Mutating a minibinder against N5-carboxyaminoimidazole ribonucleotide mutase

The binder covers a surface made of short stretches of helix and the loops beside them, where nonpolar side chains lie among polar groups and exposed backbone. That surface belongs to N5-carboxyaminoimidazole ribonucleotide mutase, a bacterial enzyme of purine synthesis. The structures and binding effects described here are all computed, and none has been measured.

Target sequence: MKIQFLLGSKTDLDFTKKITQHLDEWGIDYQIKVASAHKVPELVYNIVTQNNKDIENLVYITLAGRSNGLSGVVAANSIHPVIACPPHSDKSDFMVNINSTLQMPSDTPVLTVIDPQNAAMAAIRILALRDQDLQHKVTAHIQKIKQSFN

Starting binder sequence: SEELKRVIRFYALAVRRYVKDGKEDFGFELLREFYSSFKEEGLLTPEIEEFFADTFKKNAPDLYEKFLKSQ

Here is the predicted structure of the unmutated complex.
């Protein structure tokens, strides 16, 4: 099982750490690729087509701004689920980034998760549908939360 | 090359879906970003440029016409 990060820009790496710190705590394998219109236009194609062929249990987490064409391209071509976690800061562009993830056309399914910890947890829960050990860890985590209210 | 043609079709699929659903502004930005990537990497040989044009004329003709006018 694997989480594939695709970033619209290398400036999204710092926001990505807010997600990956939780994956590290859970021992989840992930790969990070910057997939904006840089020097390797075939990169997204190669990653998606290879993952479709080689990996059964995978979740994409995409981080892209404004137009979010990255999430749309991945979701249009992937057999695996896509979670968009739009990067955000103190700047007012946050709502534009969120809206771009919500404007996906039909047959381009993208799941939007705003909170970076919840993006990690959503991906983990999807992966856990096919991994009993991970499902037990999810159950234990929920139980810990319930106990903390005592 | 045939790989570059596959890449073009891969992106054209997404652009077409945006256009079909009335999301032309998002489709346009995707097309523009993708074209710029090919141009900056020197991948637009005459063969590839013709295939790019043919593919996007077929999948998003009005959007591609708007793109050409913006160049």
């Amino acid at each position: 099982m694997k989480i594939q990060f695709l970033l619209g820009s290398k400036t999204d790496l710092d926001f990505t750490k807010k997600i990956t710190q939780h994956l590290d705590e859970w021992g989840i394998d992930y790969q990070i690729k910057v997939a904006s219109a840089h020097k390797v236009p075939e990169l997204v194609y190669n990653i998606v087509t290879q993952n479709n062929k080689d990996i059964e249990n995978l979740v994409y987490i995409t981080l892209a701004g404004r137009s979010n064409g990255l999430s749309g391209v991945v979701a249009a071509n992937s057999i695996h689920p896509v979670i968009a976690c739009p990067p955000h800061s103190d700047k007012s562009d946050f709502m534009v980034n969120i809206n771009s993830t919500l404007q996906m056309p039909s047959d381009t399914p993208v799941l939007t998760v705003i909170d970076p910890q919840n993006a990690a947890m959503a991906a983990i829960r999807i992966l856990a549908l096919r991994d009993q050990d991970l499902q037990h860890k999810v159950t234990a985590h929920i139980q810990k939360i319930k106990q903390s209210f005592n | 090359s045939e790989e570059l043609k596959r890449v073009i079709r891969f992106y054209a699929l997404a652009v077409r879906r945006y256009v079909k659903d009335g999301k032309e502004d998002f489709g346009f930005e995707l097309l523009r970003e993708f074209y710029s990537s090919f141009k900056e990497e020197g991948l637009l040989t005459p063969e590839i440029e013709e295939f790019f044009a043919d593919t996007f004329k077929k999948n998003a003709p009005d959007l591609y016409e708007k793109f050409l006018k913006s160049q």

The 71-residue binder meets the target mainly through its first two helices. Each variant is made from the parent sequence, meaning the best design so far, and compared with it.

1. The first variant changes arginine 6 to lysine and lysine 23 to alanine. Arg6, in helix 1, rests against target Tyr45, and Lys23, in a loop, hydrogen-bonds to target Gln103. The result is a loss of predicted affinity. Lys6 still meets Tyr45, but Ala23 only grazes Gln103. The missing hydrogen bond may matter, though either mutation could be responsible.

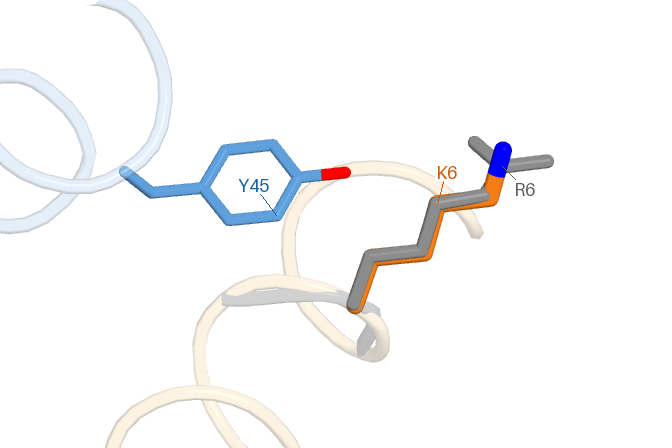
Arginine 6 to lysine beside target Tyr45, with the old side chain in gray, the new one in orange and target residues in blue. Each close-up shows one of several predicted models, with close polar atoms joined by dashes; some don't hold up in repeat predictions, and the text doesn't count them.

2. Aspartate 21 to tryptophan replaces a helix 1 residue that touches target Pro105 and hydrogen-bonds to the backbone of Ser106. The outcome for modelled engagement is a large loss, and the binder can no longer be placed reliably. A bulky indole probably cannot stand in for a small hydrogen-bond acceptor against this loop.

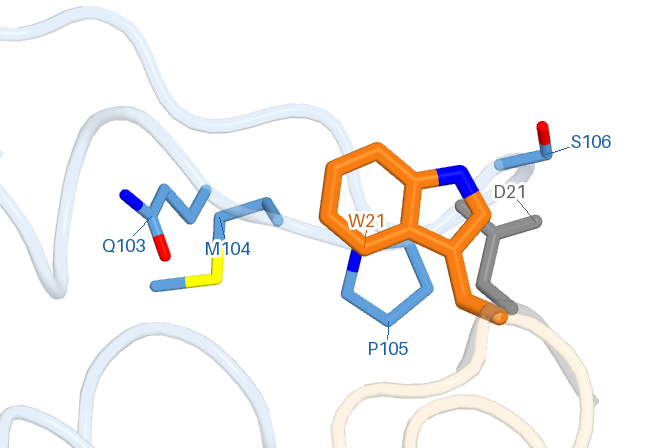
Aspartate 21 to tryptophan near target Gln103, Met104, Pro105 and Ser106.

3. Lysine 23 to arginine keeps the positive charge on the residue that hydrogen-bonds to target Gln103. Predicted binding is impaired. Arg23 lies against Gln103 without that bond, which suggests that equal charge does not guarantee suitable geometry.

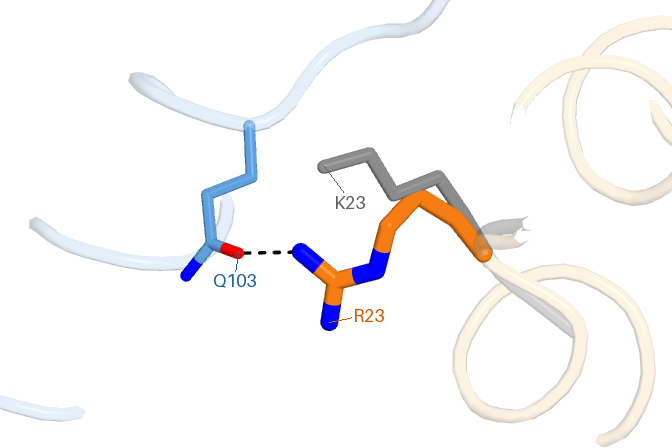
Lysine 23 to arginine beside target Gln103.

4. Alanine 14 to methionine enlarges a helix 1 side chain that sits on target Val73. Grafting it onto the parent sequence loosens the predicted grip. No dependable bound arrangement emerges, perhaps because the helix lies too close to the target here to admit a long side chain.

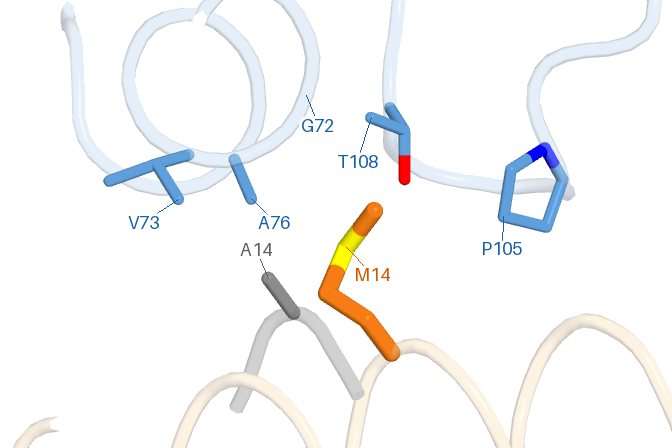
Alanine 14 to methionine among target Gly72, Val73, Ala76, Pro105 and Thr108.

5. Lysine 20 to arginine alters a helix 1 position with no lasting target contact. This variant gains predicted affinity and becomes the parent sequence. Arg20 lies against target Ser106, hydrogen-bonds to its backbone and forms a salt bridge with Asp107. The broad guanidinium group can donate hydrogen bonds in several directions, which likely lets it engage backbone and carboxylate together.

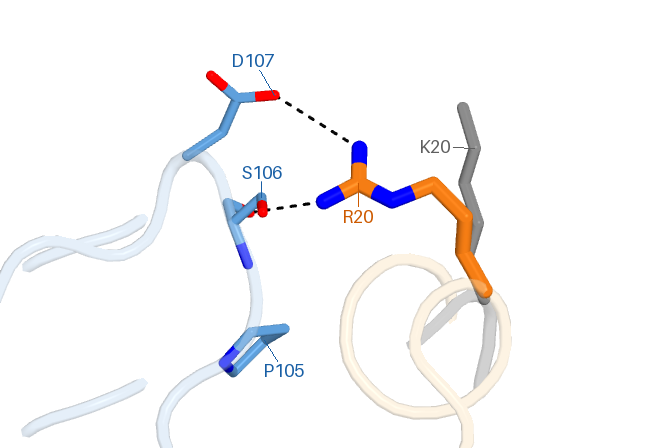
Lysine 20 to arginine near target Pro105, Ser106 and Asp107.

6. Glutamate 29 to arginine reverses a charge in helix 2, at a residue that touches target Ser67. The outcome for computed engagement is a loss. Arg29 touches the same serine, so the contacts offer no explanation.

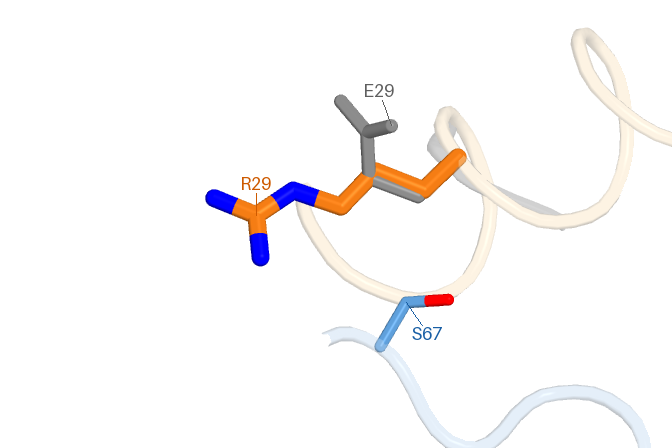
Glutamate 29 to arginine beside target Ser67.

7. This variant combines arginine 20 to leucine, lysine 23 to histidine and glutamate 40 to lysine. Arg20 holds target Ser106 and Asp107, Lys23 bonds to Gln103, and Glu40 in helix 2 brushes target Lys39. Predicted binding is severely impaired. His23 hydrogen-bonds to the Gln103 backbone, but the new residues at 20 and 40 keep no regular contact, and binder Asp21 loses its hydrogen bonds to Ser106. Weaker attachment to that loop is a plausible cause, although no mutation is isolated.

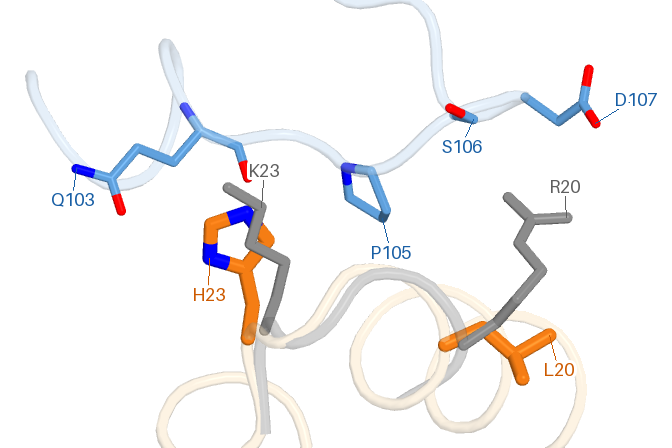
Arginine 20 to leucine and lysine 23 to histidine near target Gln103, Pro105, Ser106 and Asp107.

8. Next come leucine 13 to asparagine, arginine 17 to asparagine and glutamate 41 to lysine. In helix 1, Leu13 has no stable target contact, while Arg17 touches target Pro105 and bonds to the backbones of Ala76 and Asp107. Glu41, in helix 2, rests on target Lys39. Grafting these onto the parent sequence improves its predicted grip, and all three are carried forward. Asn13 hydrogen-bonds to target Asn77 and the Ala76 backbone. Asn17 keeps the Pro105 and Asp107 contacts and adds a hydrogen bond to Thr108, while Lys41 forms a salt bridge with target Glu42. Better polar pairing may explain the gain, even though binder Arg20 lets go of Ser106.

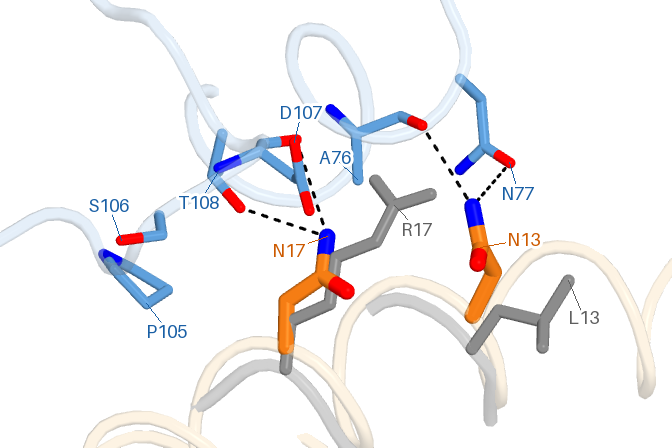
Arginine 17 to asparagine and leucine 13 to asparagine near target Ala76, Asn77 and the stretch from Pro105 to Thr108.

9. Leucine 30 to isoleucine is paired with leucine 43 to tyrosine. Leu30, in helix 2, sits on target Val73, and Leu43, in a loop, has no persistent contact in this parent. The variant gains predicted affinity and becomes the new parent sequence. Ile30 covers target Gly69 as well as Val73, and Tyr43 lies against target Glu42 and hydrogen-bonds to it. Either added contact could contribute. Binder Lys23 loses its bond to Gln103, so that bond appears dispensable here.

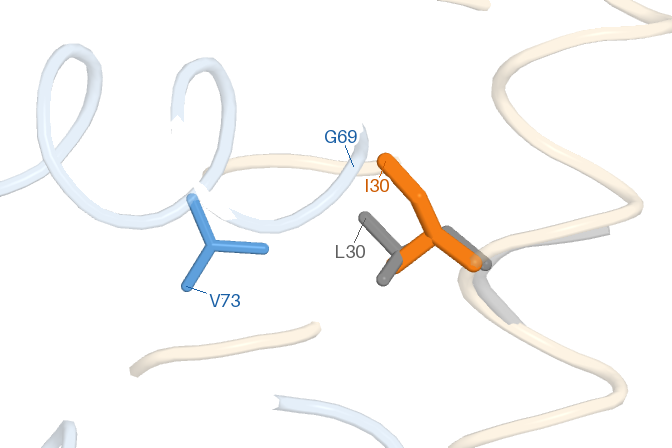
Leucine 30 to isoleucine beside target Gly69 and Val73.

10. This variant changes phenylalanine 10 to leucine, glutamate 29 to alanine and glutamate 33 to alanine. Phe10, in helix 1, nestles among target Val44, Tyr45, Val48, Thr49, Val73 and Asn77. In helix 2, Glu29 skims target Ser67 and Glu33 touches His38. The outcome for modelled engagement is a large loss. Ala29 loses contact, Ala33 still meets His38, and Leu10 retains only Tyr45 and Asn77. Leucine probably underfills this largely nonpolar pocket, though removing the two carboxylates may also cost something.

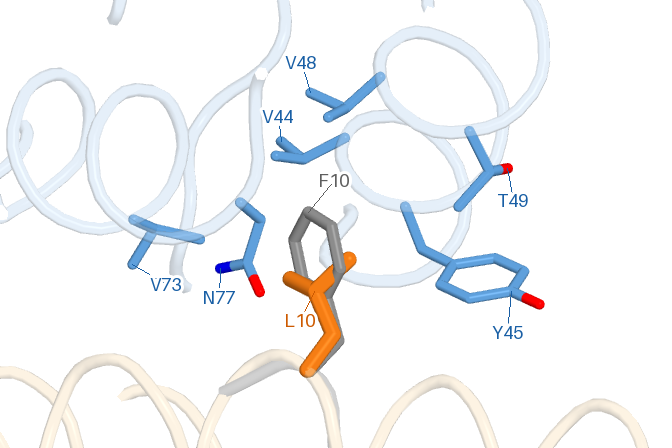
Phenylalanine 10 to leucine among target Val44, Tyr45, Val48, Thr49, Val73 and Asn77.

11. Tyrosine 18 to methionine and phenylalanine 38 to methionine replace two aromatic rings. Tyr18, in helix 1, covers target Met104 and Pro105, and Phe38, in helix 2, covers target Pro41. Predicted binding is impaired. Both methionines still reach their prolines, but the contact from position 18 to Met104 disappears. Flat rings often stack well on proline, and a flexible chain may be a poorer substitute at either position.

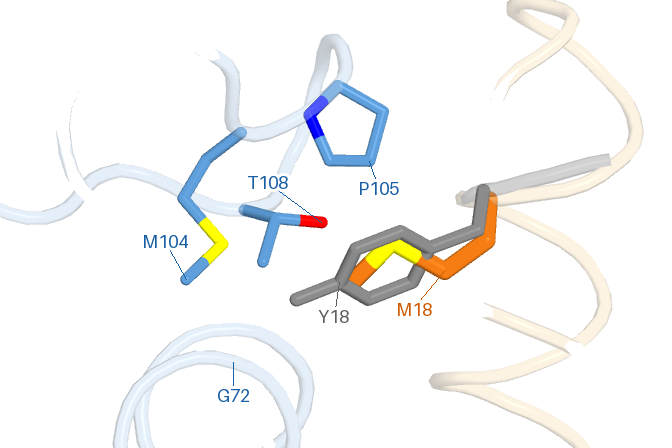
Tyrosine 18 to methionine near target Gly72, Met104, Pro105 and Thr108.

12. Tyrosine 11 to lysine changes a helix 1 residue that contacts target Ala37, Pro41 and Val73 and hydrogen-bonds to the Pro41 backbone. Grafting it onto the parent sequence greatly loosens the predicted grip, leaving no trustworthy model of the complex. The likely cost is trading a well-fitted ring for a charge among nonpolar neighbors.

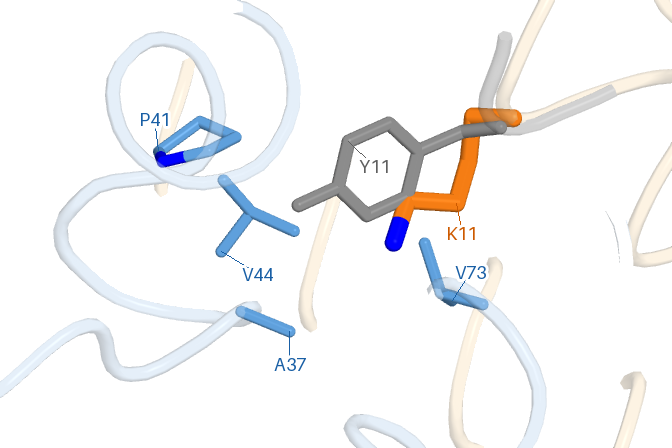
Tyrosine 11 to lysine, drawn on the parent's pose, with target Ala37, Pro41, Val44 and Val73.

13. Glutamate 33 to phenylalanine puts a ring at the helix 2 position that touches target His38. The variant suffers a large loss of predicted affinity. Phe33 still meets His38, so the contacts do not account for the drop. Alanine here also belonged to a much poorer variant, which hints that the carboxylate itself is useful.

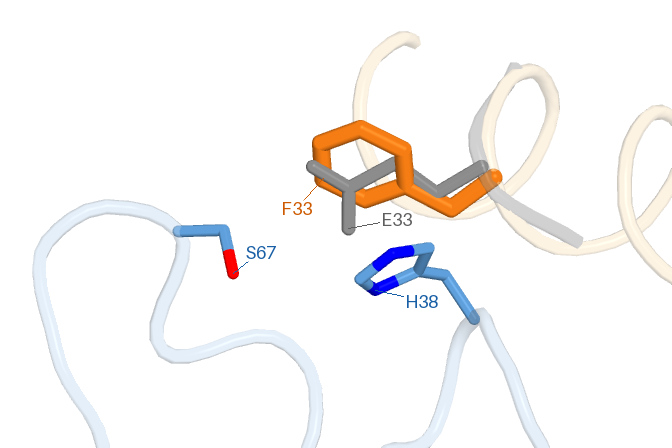
Glutamate 33 to phenylalanine near target His38 and Ser67.

14. Asparagine 13 to leucine restores the starting residue in place of one that hydrogen-bonds to target Ala76 and Asn77. The outcome for computed engagement is essentially no change, and the parent keeps Asn13. Leu13 hardly reaches either partner, so those bonds seem to add little, perhaps because they only replace bonds to water. The gain in variant 8 therefore more likely comes from Asn17, Lys41 or both.

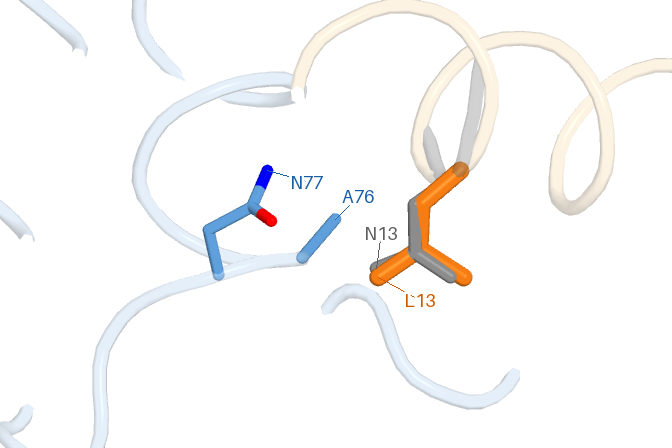
Asparagine 13 to leucine beside target Ala76 and Asn77.

15. Tyrosine 11 to phenylalanine is combined with serine 37 to glutamate. Tyr11 bonds to the backbone of target Pro41 and touches Ala37 and Val73, while Ser37, in helix 2, bonds to the backbones of target His38 and Lys39. Predicted binding is impaired. Phe11 stays on Pro41 and Val73, and Glu37 lies along His38, Lys39 and Pro41, but neither bonds to the backbone. One or both of the lost hydroxyls probably help to fasten this part of the target.

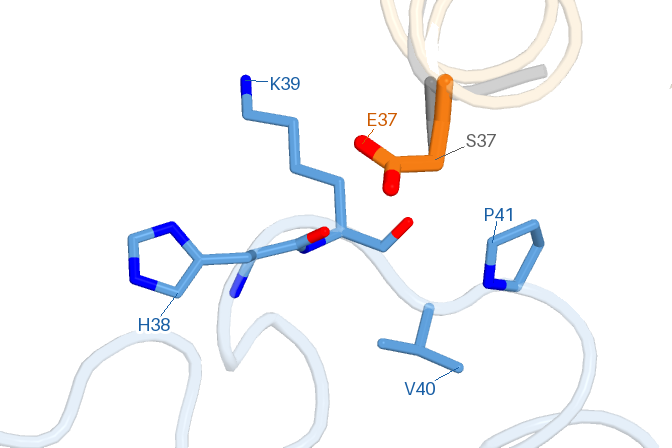
Serine 37 to glutamate near target His38, Lys39, Val40 and Pro41.

16. This variant changes phenylalanine 34 to leucine and tyrosine 43 to phenylalanine. Phe34, in helix 2, touches target Pro41, and Tyr43 rests on and hydrogen-bonds to target Glu42. Grafting the pair onto the parent sequence leaves its predicted grip about the same, and neither is kept. Leu34 and Phe43 touch the same partners, without the hydrogen bond. Unless the effects cancel, neither the ring at 34 nor the hydroxyl at 43 is essential.

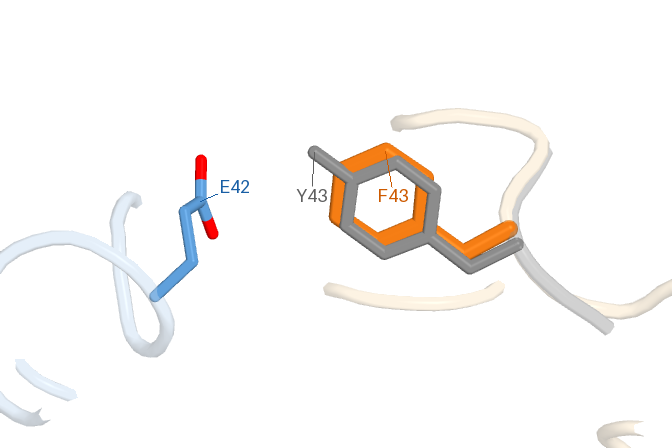
Tyrosine 43 to phenylalanine beside target Glu42.

The best design overall is variant 9, which is predicted to bind far better than the start. It carries Asn13, Asn17, Arg20, Ile30, Lys41 and Tyr43.

Final binder sequence: SEELKRVIRFYANAVRNYVRDGKEDFGFEILREFYSSFKEKGYLTPEIEEFFADTFKKNAPDLYEKFLKSQ

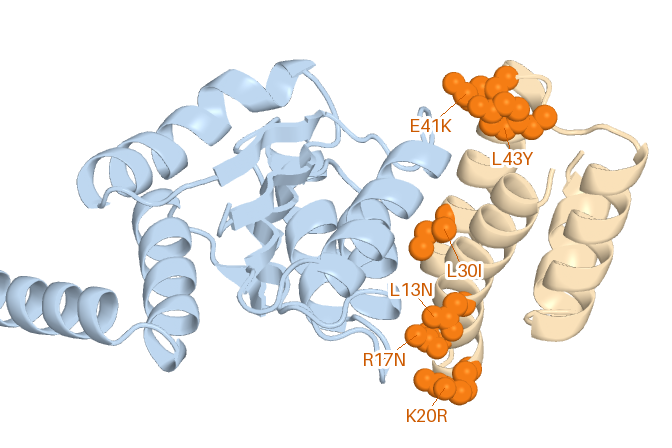
The final complex, with the target in pale blue, the binder in pale orange and the side chains that differ from the start as orange spheres.

For this target, the predictions favor an aromatic center on helix 1, with binder Phe10 in the pocket around target Val44, Tyr45 and Val48, and Tyr11 between target Pro41 and Val73. Nearby, they favor a small Ala14 and a nonpolar Ile30 over Val73. Along the target loop from Met104 to Thr108, they favor binder Arg20 and a compact Asp21, accompanied by Asn17 and the ring of Tyr18. Around target His38 to Glu42, the preferred set is binder Glu33, Ser37, Phe38, Lys41 and a ring at 43. Support is weaker for residues changed only in combination, and binder positions 13 and 34 appear tolerant.

The predictions argue against added bulk at binder positions 14 and 21, lysine at 11, arginine at 23 or 29, and phenylalanine at 33. Shrinking the ring at 10 and removing the hydroxyls at 11 and 37 also look risky.